Scientist: An aspartate on a strand of our target, a bacterial GDP-mannose pyrophosphatase, meets a tyrosine and two arginines from a 70-residue minibinder.

The target sequence is: MSGVLPWERKEIHRLSDCRIFDVFESVSLSPLTNKEHSFYYIDTADWVNVIPVTDNNEVVMVKQFRHGSQEITLEIPGGIVDPGEDPEKAAIRECAEETGYSLGSIFSLGSFNPNPAIFSNRLHTFVGANCFQNSQIKNTNTEQTEVELVDIGKLSQLLTDGTIDHALVNATLWKWLYQSQSS

The starting binder is: NSERLEGDRRYLARLQYRAAQAQKELAEDPGGPQAPRLKARIPHLQSDIAIIQQFIRELEAELDDDDDDQ

Here is the predicted structure of the unmutated complex.
Amino acid sequence: MSGVLPWERKEIHRLSDCRIFDVFESVSLSPLTNKEHSFYYIDTADWVNVIPVTDNNEVVMVKQFRHGSQEITLEIPGGIVDPGEDPEKAAIRECAEETGYSLGSIFSLGSFNPNPAIFSNRLHTFVGANCFQNSQIKNTNTEQTEVELVDIGKLSQLLTDGTIDHALVNATLWKWLYQSQSS
Amino acid sequence: NSERLEGDRRYLARLQYRAAQAQKELAEDPGGPQAPRLKARIPHLQSDIAIIQQFIRELEAELDDDDDDQ
Repeated sequence: MSGVLPWERKEIHRLSDCRIFDVFESVSLSPLTNKEHSFYYIDTADWVNVIPVTDNNEVVMVKQFRHGSQEITLEIPGGIVDPGEDPEKAAIRECAEETGYSLGSIFSLGSFNPNPAIFSNRLHTFVGANCFQNSQIKNTNTEQTEVELVDIGKLSQLLTDGTIDHALVNATLWKWLYQSQSS
Repeated sequence: NSERLEGDRRYLARLQYRAAQAQKELAEDPGGPQAPRLKARIPHLQSDIAIIQQFIRELEAELDDDDDDQ
């Protein structure tokens, strides 16, 4: 009866018709007061990203326009896990589609909870080694990407000065850089 | 309506996928550092699945009645 306790979810209501994501209301019972409260969250597919590393010690990054913030961002390749798709396969597919690069090998870097306050999905993260360009970028009608090769030695500067500003890209790249130093 | 039901079915499918993925991840490394989180998460996913399944059954019953009025 003490500490932080989970709430019992009693009802779930979908509030939006948006196919890309849905807004939900949950009605949950407080473990402290026994009263019901509404909480809201966004549900969408799980996400992937991947750090594609060339034999020249470069990370294959992408520039793209993000509609939410109305800005062009510098990111690592990533996207949505398709229905029934394994996250590792999604990471390989997204890298090829957005950059034209294939991965020689791929390793999981684990996963993140993107924003537990309002999102119900997970971000699955990967590192790809010995990557090489062997196809054309295959963007969708609503996606445009431009490849930028970034020397690994410059990543810390780009992360600290805000050139790489996407929070989940920051989390993934810093985790990778730290683990690479610990080997 | 039928769009509402389709959206709820899509959400159910996503919950079922996440539960399966969490169970697979736990089985692959049952003593690993993620095991406590996965053991806590799986019952919550299963509870949400049960809630949505019940809601879908009730909505299906309501829509069948409403369709008869058309």

What kind of evidence do we have?

Colleague: Every structure and binding effect here is computed, and none of these binders has been made or assayed. Each mutant is compared with the parent sequence, meaning the best design so far.

Scientist: Binder R10, in helix 1, pairs with target D22 but lies near the positive target R14. Does R10E leave predicted binding better or worse?

Colleague: Neither; it looks about equal. E10 has no lasting contact, so losing an attraction may offset relieving a repulsion. R10 stays.

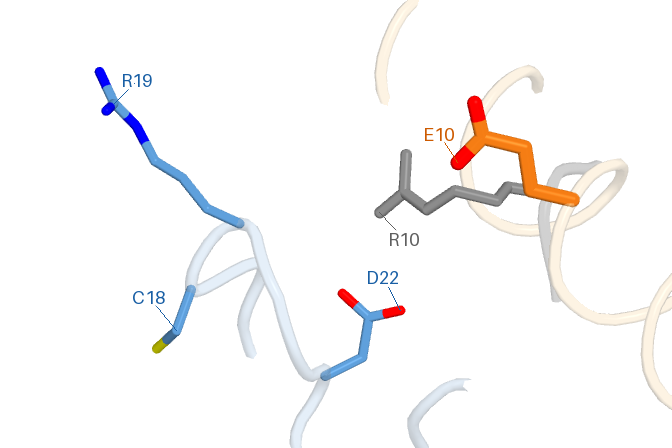
R10E, with the old side chain gray, the new one orange, and target C18, R19 and D22 blue. Throughout, dashed lines are the polar contacts of just the one model drawn; only those that persist from model to model count as bonds in the text.

Scientist: Binder R18, in helix 1, forms salt bridges with target D43 and D46, hydrogen-bonds to the T44 backbone and rests against N121. What is your verdict on R18Y?

Colleague: Unfavourable; predicted binding goes down. The tyrosine cannot be placed reliably, but a neutral ring presumably cannot replace a charge serving two aspartates.

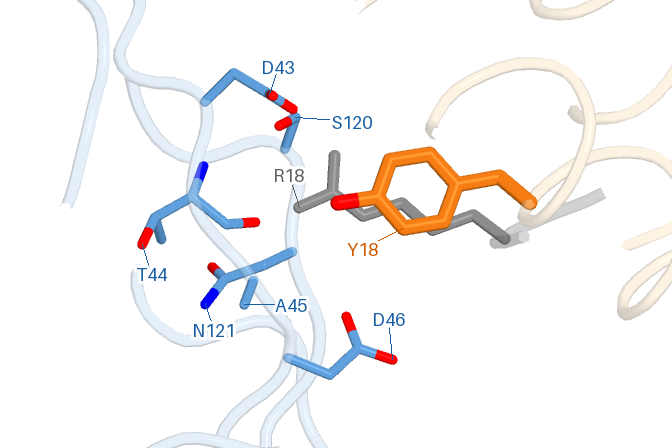
R18Y with target D43, T44, D46 and N121.

Scientist: Binder Q21, in helix 1, grazes target P87. Would you classify Q21D as affinity-enhancing, affinity-reducing or neutral?

Colleague: Neutral, as predicted. D21 only brushes target H124, and binder Y17 loses its hydrogen bond to the target E85 backbone, apparently at little cost. Q21 stays.

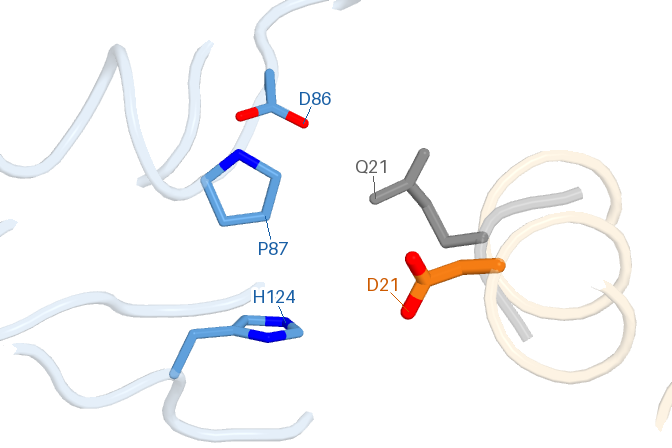
Q21D with target D86, P87 and H124.

Scientist: In the parent sequence, Y17 on helix 1 still makes that bond. True or false: the Y17W mutant binds less tightly.

Colleague: False; it is predicted to bind more tightly. W17 lies against target D46, V81 and P87, and the broader ring probably buries enough surface to outweigh the bond. Y17W is carried forward.

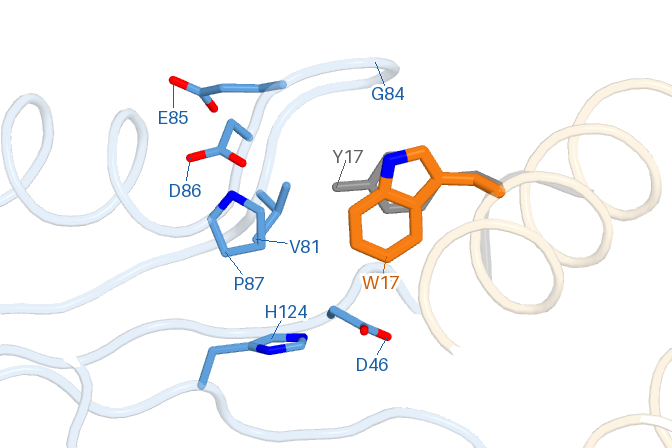
Y17W with target D46, V81, E85 and P87.

Scientist: Binder F55, in helix 2, has no persistent target contact. Should F55N count as a gain of binding?

Colleague: Yes, a computed gain. N55 hydrogen-bonds to the backbone of target I12, likely anchoring the helix to that strand as phenylalanine cannot. It joins W17 in the parent sequence.

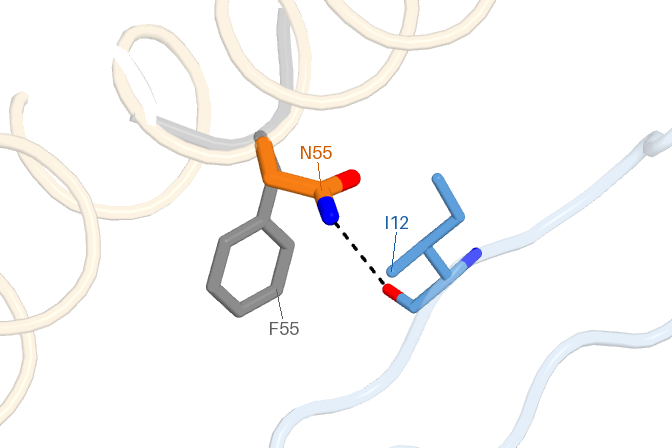
F55N with target I12.

Scientist: Binder Y11, in helix 1, sits against target F24 and D43 and hydrogen-bonds to Y41. Rate Y11R: helps, hurts or neutral?

Colleague: It hurts predicted binding badly. R11 still touches F24 and adds a salt bridge with D43, but the Y41 bond is gone. Charge seems a poor replacement for the ring and hydroxyl.

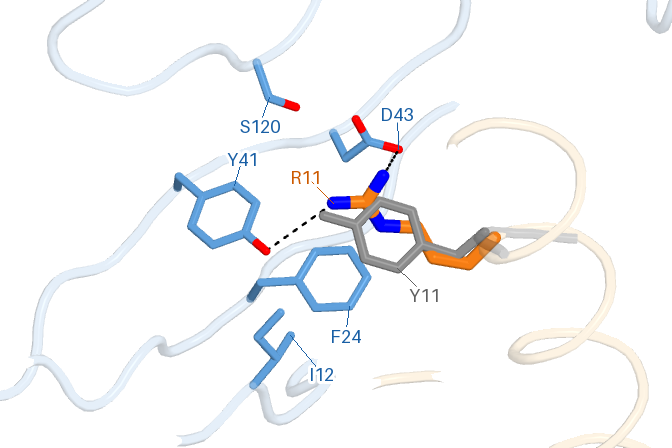
Y11R with target F24, Y41 and D43.

Scientist: Binder H44, in helix 2, skims target P6 and W7. Tell me whether H44A binds better or worse.

Colleague: Neither, by prediction. A44 makes no regular contact, and binder R41 no longer sits close to the like-charged target R122. The histidine probably contributes little, though it stays.

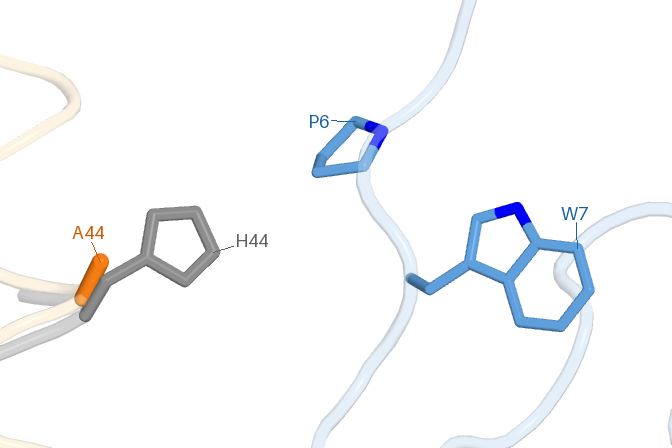
H44A with target P6 and W7.

Scientist: Binder R10 now pairs with target D17, still near target R14. The binder's own R14, in helix 1, bridges to target D43 and leans on T44 and A45. Your verdict on R10K with R14L?

Colleague: Unfavourable; modelled binding falls. K10 finds no stable partner, and L14 scarcely reaches those three residues. The lost D43 bridge is a plausible cause, but neither substitution is isolated.

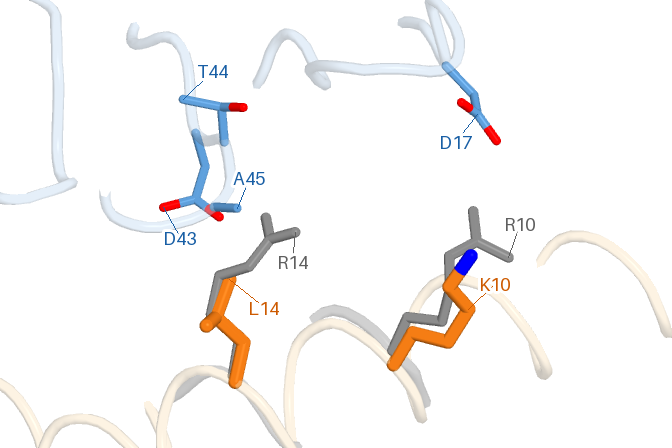
R10K and R14L with target D17, D43, T44 and A45.

Scientist: Binder R4, in helix 1, brushes target R14, while binder E58, in helix 2, has no consistent contact. How do you classify R4D with E58R?

Colleague: Neutral for predicted affinity, so neither is kept. D4 forms a salt bridge with target R14, and R58 remains unengaged. The contacts don't explain why the new bridge brings no gain.

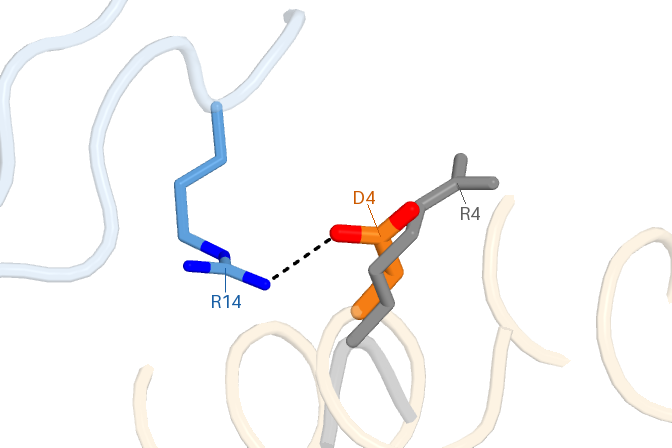
R4D with target R14.

Scientist: Take the binder's R4, grazing target R14, and its R14, holding target D43, T44 and A45. True or false: R4M with R14H binds less tightly.

Colleague: True, according to the prediction. M4 still grazes its neighbour, H14 hydrogen-bonds to D43 and touches T44, and binder Y11 gains packing against target Y41. A mostly neutral histidine may hold the aspartate less well, though R4M could contribute.

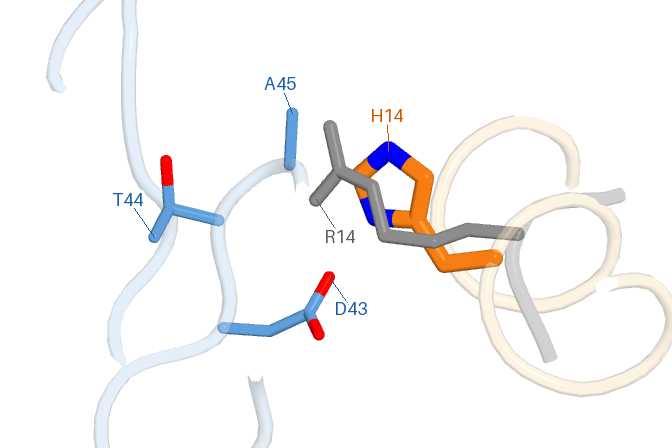
R14H with target D43, T44 and A45.

Scientist: Binder D8, in helix 1, forms a salt bridge with target R14. Is D8G a gain-of-binding mutant?

Colleague: No, expected binding is about level. G8 gives up the contact, suggesting that this bridge is dispensable. The parent sequence is unchanged.

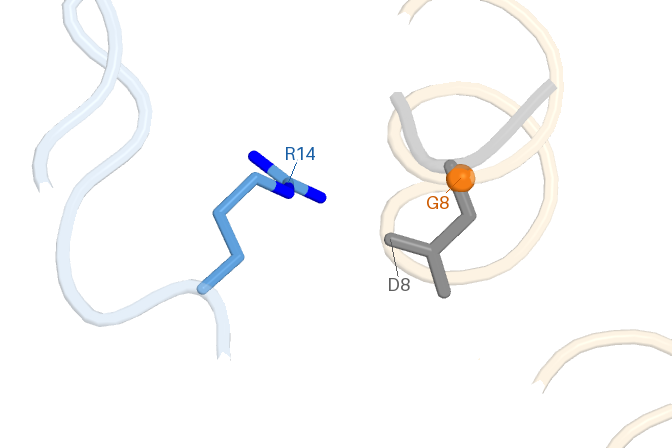
D8G with target R14.

Scientist: Back to binder Y11, with its ring against target F24 and D43 and its bond to Y41. Does Y11L help, hurt or do neither?

Colleague: It hurts computed binding. L11 keeps both packing partners but cannot bond to Y41. Binder R14 gains a bridge to target D22, while binder D8 loses its bridge to target R14. Hydrophobic contact alone appears insufficient.

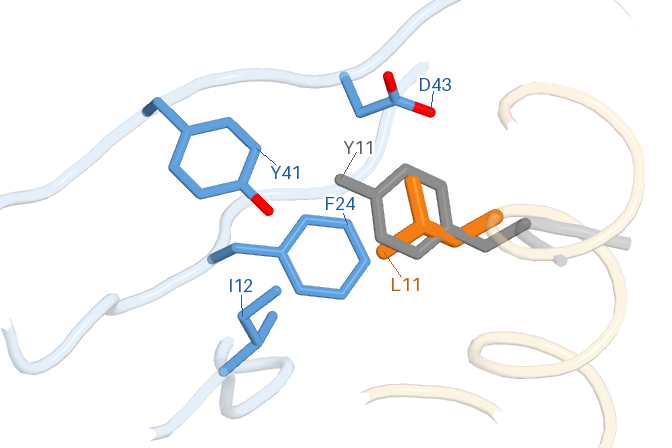
Y11L with target F24, Y41 and D43.

Scientist: R10Q with Y11K replaces that same tyrosine and the binder arginine paired with target D17. Better or worse than the parent sequence?

Colleague: Worse, as modelled. Q10 disengages, while K11 touches target F24 and bridges to D43 without bonding to Y41. Binder D8 again loses its bridge. The resemblance to Y11R points toward the missing tyrosine, without clearing R10Q.

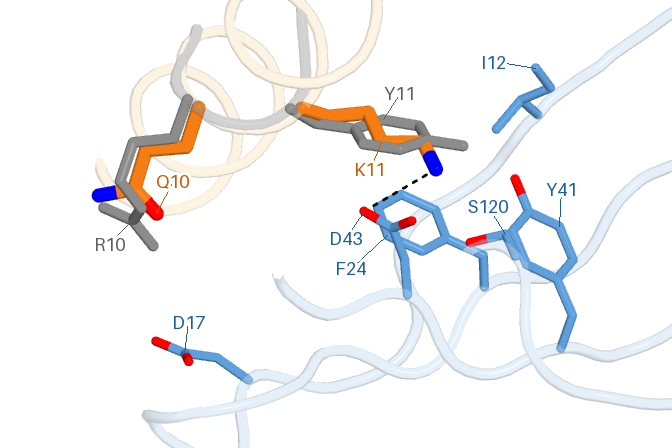
R10Q and Y11K with target D17, F24, Y41 and D43.

Scientist: Binder D48, in helix 2, pairs with target R9 and touches I12; binder R14 holds target D43, T44 and A45. What verdict would you give R14K with D48Q?

Colleague: Unfavourable; expected binding drops. K14 keeps the D43 bridge but loses the T44 and A45 packing. Q48 lies against R9 and I12, with a hydrogen bond to R9 replacing the salt bridge. Either loss could be responsible.

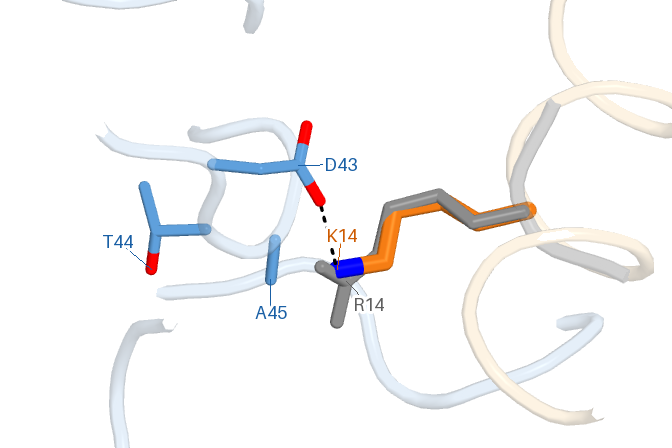
R14K with target D43, T44 and A45.

Scientist: Binder S47, in helix 2, just reaches target R9, and binder Y11 engages target F24, Y41 and D43. Classify Y11I with S47D.

Colleague: Predicted to be affinity-reducing. I11 retains only F24, and D47 has no settled contact. The shorter, branched isoleucine probably cannot span the tyrosine's site, although S47D may also matter.

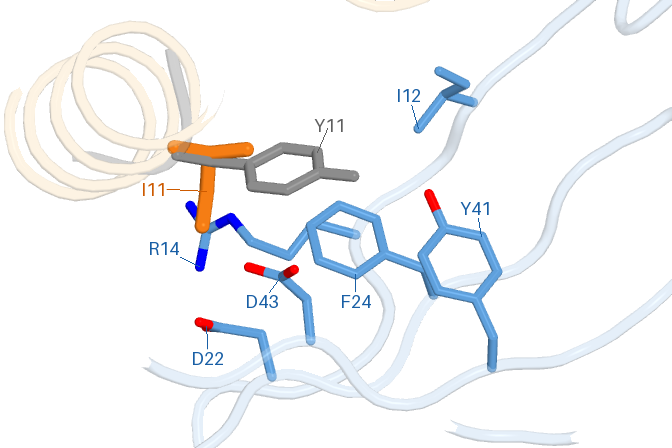
Y11I with target F24, Y41 and D43.

Scientist: Binder Q21 now lacks a steady partner, and binder S47 still skims target R9. True or false: Q21Y with S47N binds less tightly.

Colleague: False; the prediction is tighter binding. Y21 rests on target P87 and H124, and N47 hydrogen-bonds to the R9 backbone. Binder G7 also gains a backbone hydrogen bond to target R14, and binder K24 a salt bridge with target D86. Ring packing and backbone bonding may both help, but their shares are unknown. Both substitutions are kept.

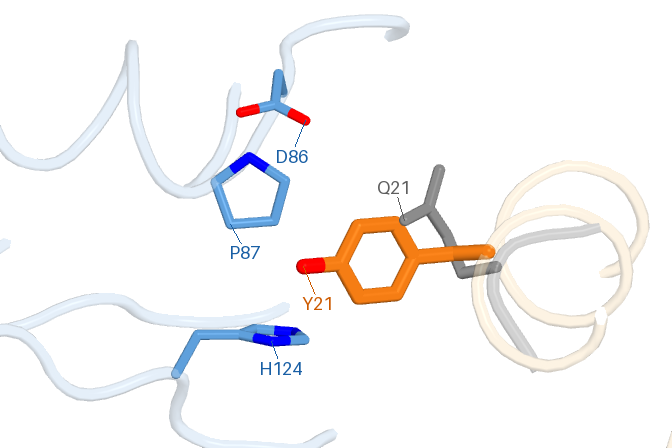
Q21Y with target D86, P87 and H124.

Scientist: Which design comes out best overall?

Colleague: The one carrying Y17W, Q21Y, S47N and F55N. Its predicted binding is far better than the starting binder's, and its interface is modelled with confidence.

Its sequence is: NSERLEGDRRYLARLQWRAAYAQKELAEDPGGPQAPRLKARIPHLQNDIAIIQQNIRELEAELDDDDDDQ

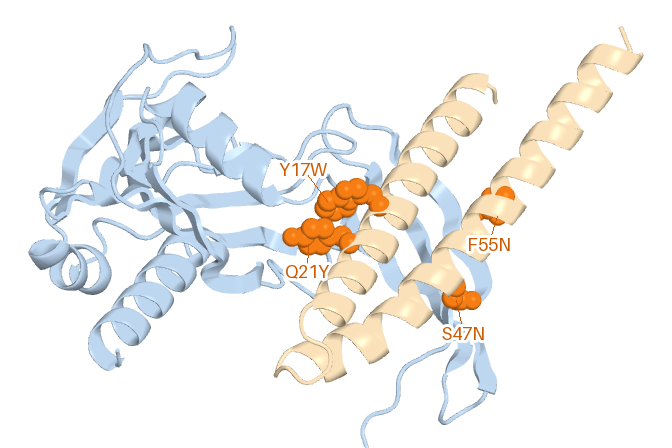
The final complex, with the target pale blue, the binder pale orange and side chains that differ from the start as orange spheres.

Scientist: So what does this target want from a binder?

Colleague: The predictions favor binder Y11, R14 and R18 gathered around target D43. The tyrosine supplies a ring for target F24 and a hydrogen bond for Y41, while the arginines combine positive charge with packing. The case for binder R14 is less direct, since it only changes alongside other positions.

Beyond that core, they favor tryptophan at binder position 17, against target V81 and P87, and asparagine at 55, bonding to the target I12 backbone. Tyrosine at 21 and asparagine at 47 are favored as a pair and repeat those themes: a ring on the surface around P87, and an amide on a strand's backbone. Binder D48 is prudent to keep opposite target R9.

Changing charges at binder positions 4, 8, 10 and 58, or trimming H44, makes little predicted difference. The substitutions to avoid are aliphatic or positive side chains at 11, tyrosine at 18 and, probably, anything shorter than arginine at 14.